# Nanobody design against Traorella PTS lactose/cellobiose transporter subunit IIA

The starting design is a 117-residue nanobody (VHH) that sits against a largely helical surface of its target, the PTS lactose/cellobiose transporter subunit IIA from Traorella. All structures and outcomes here come from computation, and none is a measurement.

Target sequence: MEDIVMICCQIISKVGEAKSLFVEAMRKARKKEYNNVNELMKKGEQRMLEGQRIHAQMLQKSASKDDNLEINLLLIHSEDQMSSVETISVIAEEYIALCKEIL

Starting nanobody sequence: QVQLQESGGGLVQPGGSLRLSCAASGSTEDIGIYGWYRQAPGKQRELVAAILSNGFTYYADSVKGRFTISRDNAKNTVYLQMNSLKPEDTAVYYCTAPDSDTDEEYWGQGTQVTVSS

Numbering runs sequentially along each chain and follows no antibody scheme. In the binder's CDR1, Ile33 lies against target Met6, Cys9, Gln10 and Ser13. In CDR2, Leu52 meets target Cys9, Ile12 and Ser13, Phe56 rests on Leu74, and Tyr58 spans Val5 and Leu74. From the framework, Leu47 covers target Val5 and Met6, while Tyr37 touches Met1 and Met6 and hydrogen-bonds to Asp3.

In CDR3, Pro98 contacts target Met6 and Gln10, Ser100 makes a backbone hydrogen bond to Arg53, and Glu105 lies against Met1. Binder Asp101 forms a salt bridge with target Lys14, close to the like charge of target Glu50. Each variant is made from and compared with the baseline, meaning the best design so far.

1. Binder Asp103 to Glu, in CDR3, is predicted to be tolerated, with little change. The aspartate only grazes target Arg53, and the longer glutamate finds no steady partner. Keeping the charge at a position so loosely engaged in this pose probably leaves the interface much as it is. The starting design remains the baseline.

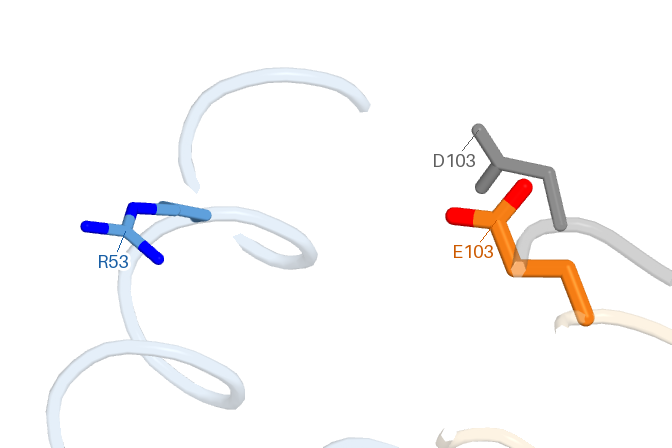
Binder Asp103 to Glu near target Arg53, with the old side chain in gray, the new one in orange and the target residue in blue. Throughout, dashed lines are the polar contacts of just the one model drawn; only those that persist from model to model count as bonds in the text.

2. Gly32 to Gln and Ile33 to Leu, both in the binder's CDR1, are together predicted to be tolerated. Gln32 rests against target Glu17, which glycine only brushes. Leu33 keeps target Met6, Cys9 and Gln10 but gives up Ser13. Binder Leu52 also loses Ser13, and Tyr37 loses its hydrogen bond to target Asp3. Leucine appears to preserve most of the nonpolar packing, though gains and losses may be cancelling. Neither replacement is kept.

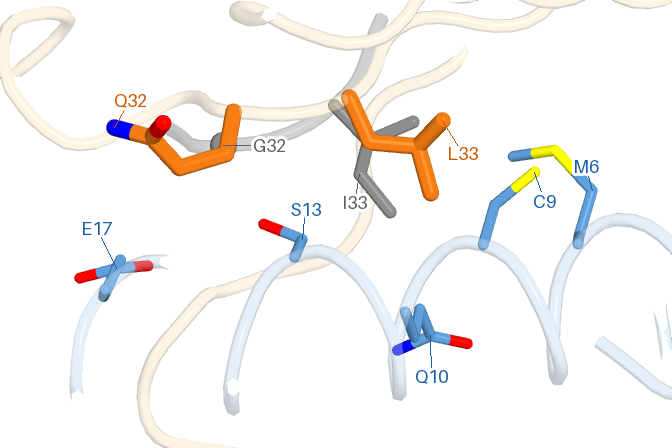
Binder Gly32 to Gln and Ile33 to Leu, with target Met6, Cys9, Gln10, Ser13 and Glu17.

3. In CDR2, binder Leu52 to Gln is predicted to be severely damaging. Leucine fits against Cys9, Ile12 and Ser13 on one face of a target helix, whereas the variant cannot be placed reliably on the target. A likely reason is that an amide sheds water at a cost this mostly nonpolar patch cannot repay. Leu52 stays.

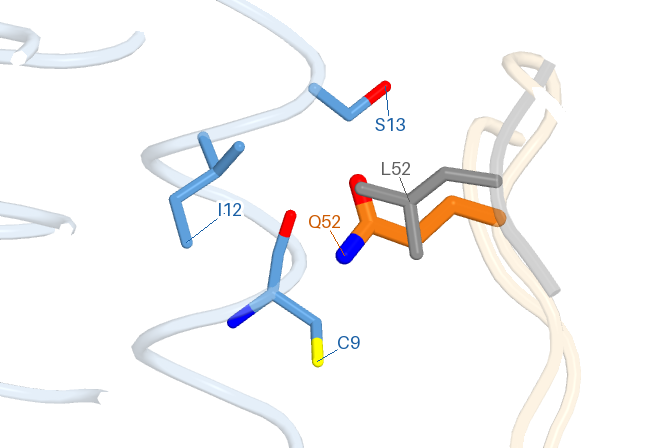
Binder Leu52 to Gln, with target Cys9, Ile12 and Ser13.

4. Binder Ile33 to Asp is predicted to be highly damaging. The isoleucine's seat on target Met6, Cys9, Gln10 and Ser13 has no dependable counterpart, because the variant's pose is uncertain. Aspartate offers less hydrocarbon surface and would press a charge against methionine and cysteine, which plausibly explains the result. The baseline is unchanged.

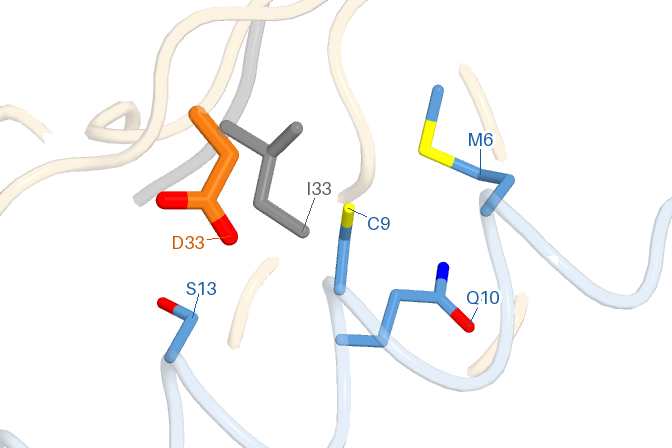
Binder Ile33 to Asp, laid onto the earlier design's pose, with target Met6, Cys9, Gln10 and Ser13.

5. The replacement of binder Pro98 to His, in CDR3, is predicted to be advantageous. Proline touches target Met6 and Gln10, histidine keeps only Gln10, and the pose shifts. Binder Ser100 gains a backbone hydrogen bond to target Lys14, and Asp101 moves clear of the like-charged target Glu50. Binder Tyr37 meets target Glu2 but loses its bond to Asp3, while binder Asp30 comes near the negative charge of target Glu17. The benefit may lie in the new seating as a whole. This variant becomes the baseline.

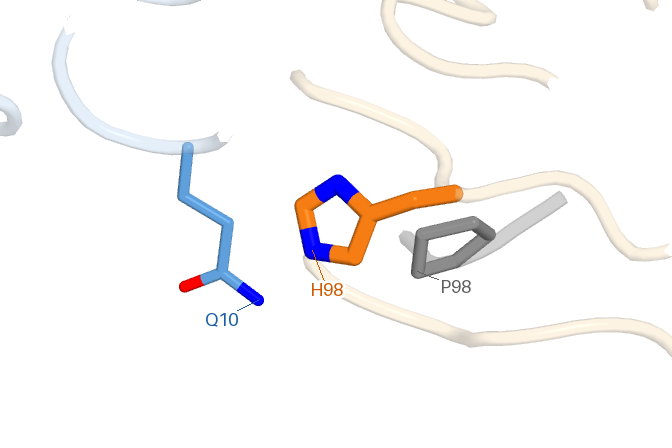
Binder Pro98 to His beside target Gln10, with the old binder laid onto the new pose.

6. Binder Glu105 to Gln, also in CDR3, is predicted to be advantageous. In the shifted pose the glutamate has no lasting target contact, and glutamine only skims target Met6 and Gln10. Elsewhere, binder Asp30 is no longer close to target Glu17. Less repulsion between acidic groups may help, but the light contacts of Gln105 explain little by themselves. Gln105 joins His98 in the baseline.

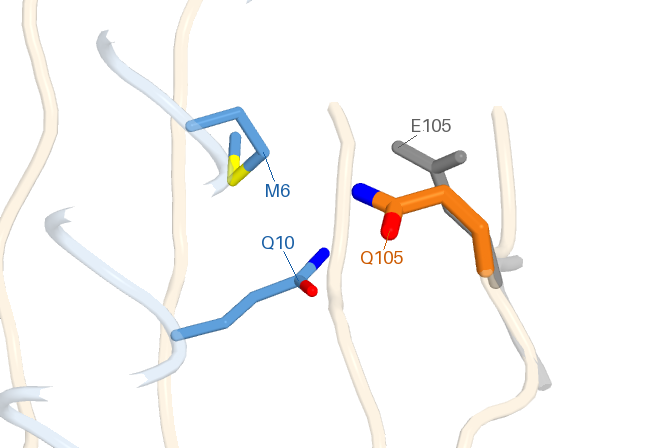
Binder Glu105 to Gln, with target Met6 and Gln10.

7. Combining binder Ile33 to Thr with Asp103 to Asn is predicted to be severely damaging. The smaller, more polar threonine holds target Met6 but lets go of Cys9, Gln10 and Ser13. Asp103 has a salt bridge to target Lys14 in this baseline, and asparagine reduces it to a hydrogen bond. Binder Leu52 and Phe56 also lose target Ser13 and Ile12, respectively. Poorer packing and the missing charge pair could both contribute, and their shares cannot be separated. Both replacements are dropped.

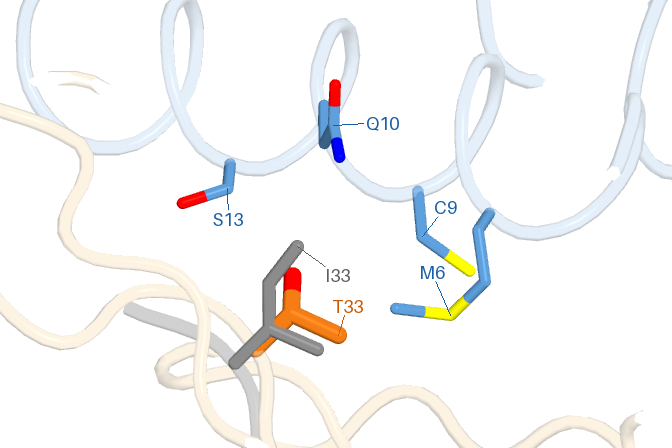
Binder Ile33 to Thr, with target Met6, Cys9, Gln10 and Ser13.

8. Binder His98 to Ala is predicted to be damaging. Histidine leans on target Gln10, while alanine makes no consistent contact. Since proline also reaches Gln10, bulk alone is unlikely to explain histidine's advantage, but a methyl group seems too small to fill this space. His98 is retained.

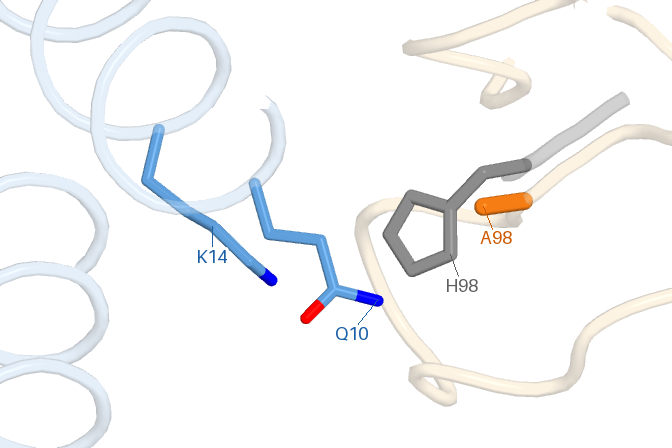
Binder His98 to Ala, with target Gln10 and Lys14.

9. For binder Asn54 to Asp, in CDR2, the predicted effect is damaging. Asparagine has a glancing contact with target Ile12, and aspartate has no steady one. So small a difference hardly accounts for the outcome. One possibility is that a negative charge is unwelcome beside the nonpolar patch around Ile12. The baseline keeps Asn54.

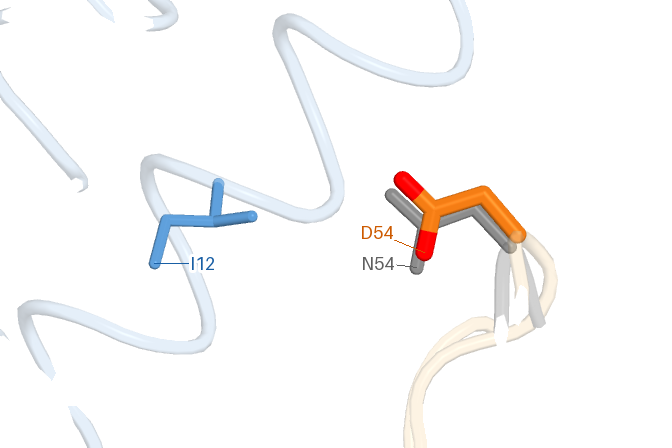
Binder Asn54 to Asp beside target Ile12.

10. Binder Ser100 to His, in CDR3, is predicted to be damaging. Serine hydrogen-bonds to target Glu17 and, through the backbone, to Lys14. Histidine keeps those bonds, adds one to target Ser13, and lies against Ser13, Lys14 and Glu17. The added contacts do not explain the decline, although a rigid ring may fit awkwardly among these polar groups. The replacement is not carried forward.

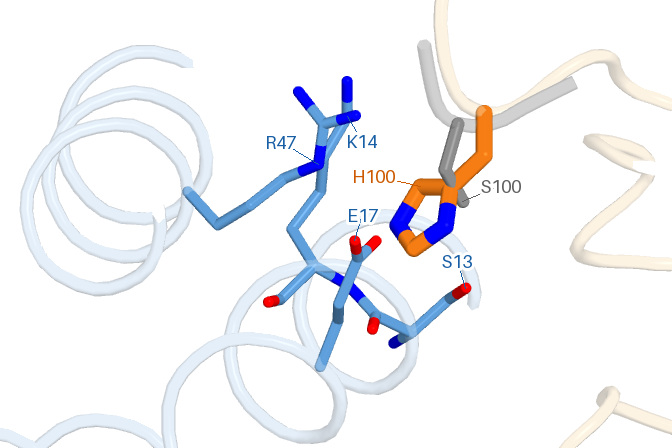
Binder Ser100 to His, with target Ser13, Lys14, Glu17 and Arg47.

11. With binder Ile33 to Gly, the change is predicted to be strongly damaging. Glycine removes the side chain that covers target Met6, Cys9, Gln10 and Ser13, and no trustworthy pose emerges. No charge is introduced here, which suggests that the nonpolar bulk itself matters, perhaps along with the loop's stiffness. Ile33 stays.

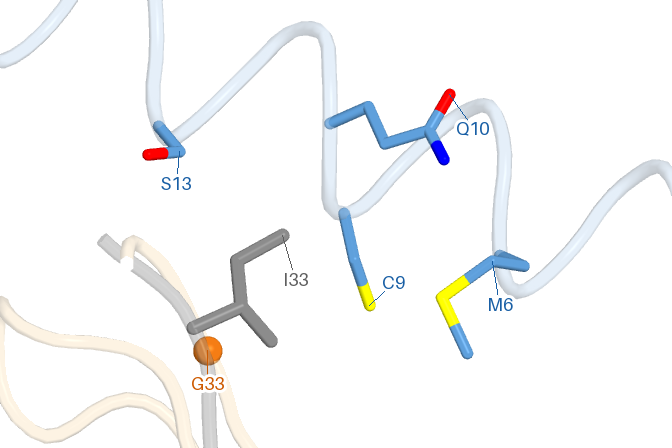
Binder Ile33 to Gly, with target Met6, Cys9, Gln10 and Ser13.

12. Binder Tyr58 to Val, in CDR2, is predicted to be damaging. Valine still meets target Val5 and Leu74 and adds Cys9. In the framework, Leu47 gains target Glu2 and Tyr37 loses target Met6. Target Glu70 forms a salt bridge with binder Lys64 but also lies near the like-charged binder Asp61. These scattered changes suggest that the binder adjusts around the smaller side chain without making up for the broad aromatic ring. Tyr58 is kept.

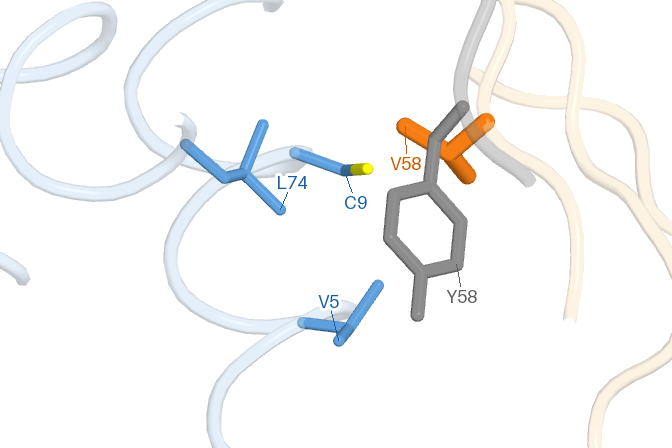
Binder Tyr58 to Val, with target Val5, Cys9 and Leu74.

13. Together, binder Gly32 to Ala and Ser100 to Gln are predicted to be advantageous. Gln100 preserves serine's bonds to target Lys14 and Glu17, hydrogen-bonds to both the side chain and backbone of Ser13, and lies along Ser13, Lys14 and Arg47. Ala32 only brushes target Ser13, where glycine brushes Ser13 and Glu17. A flexible amide may suit this polar site better than histidine's ring, but neither replacement is tested alone, so the credit belongs to the pair. Both enter the baseline.

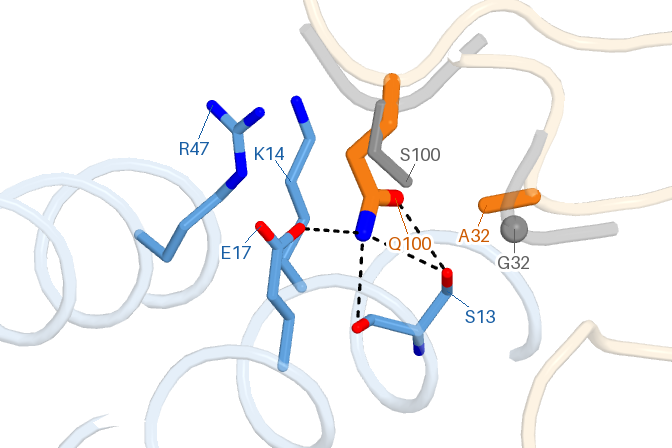
Binder Ser100 to Gln and Gly32 to Ala, with target Ser13, Lys14, Glu17 and Arg47.

14. Binder Ala32 to Met is predicted to be tolerated, with no clear gain. Methionine makes the same faint contact with target Ser13 as alanine, and binder Tyr58 loses its contact with target Leu74. There seems to be room for a long side chain at position 32 but little reward for one. Ala32 remains.

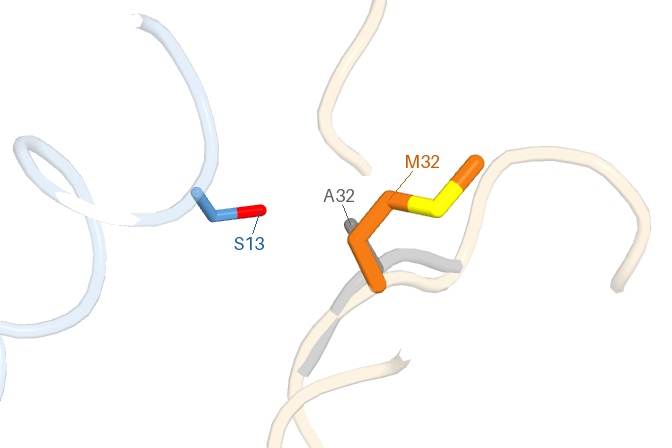
Binder Ala32 to Met beside target Ser13.

15. Binder Phe56 to Met in CDR2, paired with Thr96 to Glu in CDR3, is predicted to be severely damaging. Phenylalanine bridges target Ile12, Leu74 and His77, while methionine reaches only Ile12. Glu96, like threonine, scarcely meets target Met6. Binder His98 trades target Gln10 for Met6, and Leu52 and Tyr58 lose target Ser13 and Leu74, respectively. The cause could be the missing ring, the new charge near a nonpolar surface, or both. The baseline stands.

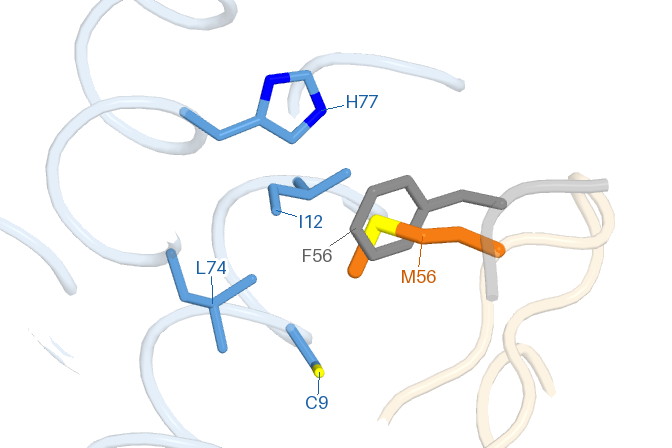
Binder Phe56 to Met, with target Cys9, Ile12, Leu74 and His77.

16. Binder Asp101 to Tyr and Asp103 to Tyr are jointly predicted to be highly damaging. In the baseline, Asp101 forms a salt bridge with target Arg47 and Asp103 with target Lys14. The variant has no reliable placement. Tyrosines remove both charges and add considerable bulk, either of which might unseat CDR3, and the effect cannot be assigned to one position. Both aspartates stay.

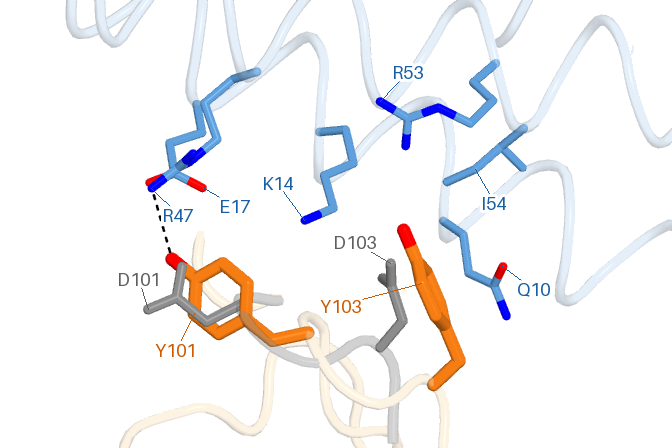
Binder Asp101 to Tyr and Asp103 to Tyr, with target Gln10, Lys14, Glu17, Arg47, Arg53 and Ile54.

The best design overall is variant 13, which carries Gly32 to Ala, Pro98 to His, Ser100 to Gln and Glu105 to Gln. It is predicted to be far better than the starting design, and its interface is modelled with confidence.

Final nanobody sequence: QVQLQESGGGLVQPGGSLRLSCAASGSTEDIAIYGWYRQAPGKQRELVAAILSNGFTYYADSVKGRFTISRDNAKNTVYLQMNSLKPEDTAVYYCTAHDQDTDEQYWGQGTQVTVSS

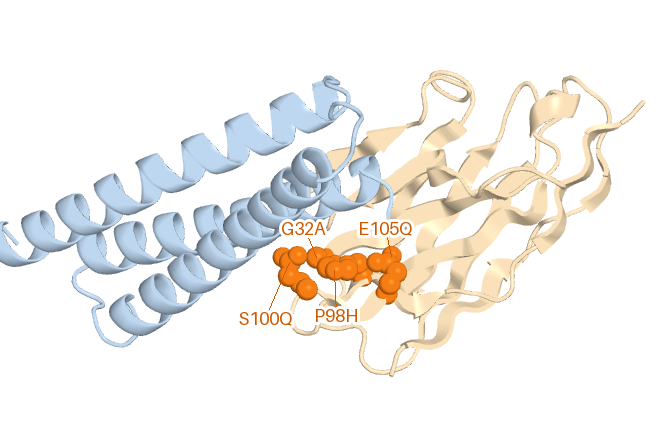
The whole final complex, with the target in pale blue, the binder in pale orange and the side chains that differ from the start as orange spheres.

Against this target, the predictions favor nonpolar cover for the helical face from Val5 to Ser13 and for neighboring Leu74 and His77. On the binder, that means a sizeable aliphatic side chain at 33 (isoleucine, with leucine tolerated alongside Gln32), leucine at 52 and tyrosine at 58. An aromatic ring at 56 probably helps too, though it is changed only in a pair. Framework Tyr37 and Leu47 complete the surface but are not varied.

Around target Ser13, Lys14, Glu17 and Arg47, the predictions favor hydrogen bonds and complementary charge from CDR3: a flexible glutamine at 100, introduced together with Ala32, and aspartates at 101 and 103. They also prefer histidine at binder position 98, against target Gln10, and neutral glutamine over glutamate at 105. Position 32 appears to accept a range of sizes.

The predictions disfavor polar, charged or absent side chains in the binder's nonpolar center at 33 and 52, an acid at 54, small residues at 58 and 98, and histidine at 100. They also weigh against Met56 combined with Glu96, and against exchanging both salt-bridging aspartates for tyrosine. Added contacts alone are a poor guide, as His100 and Val58 both reach more of the target and are still predicted to be damaging.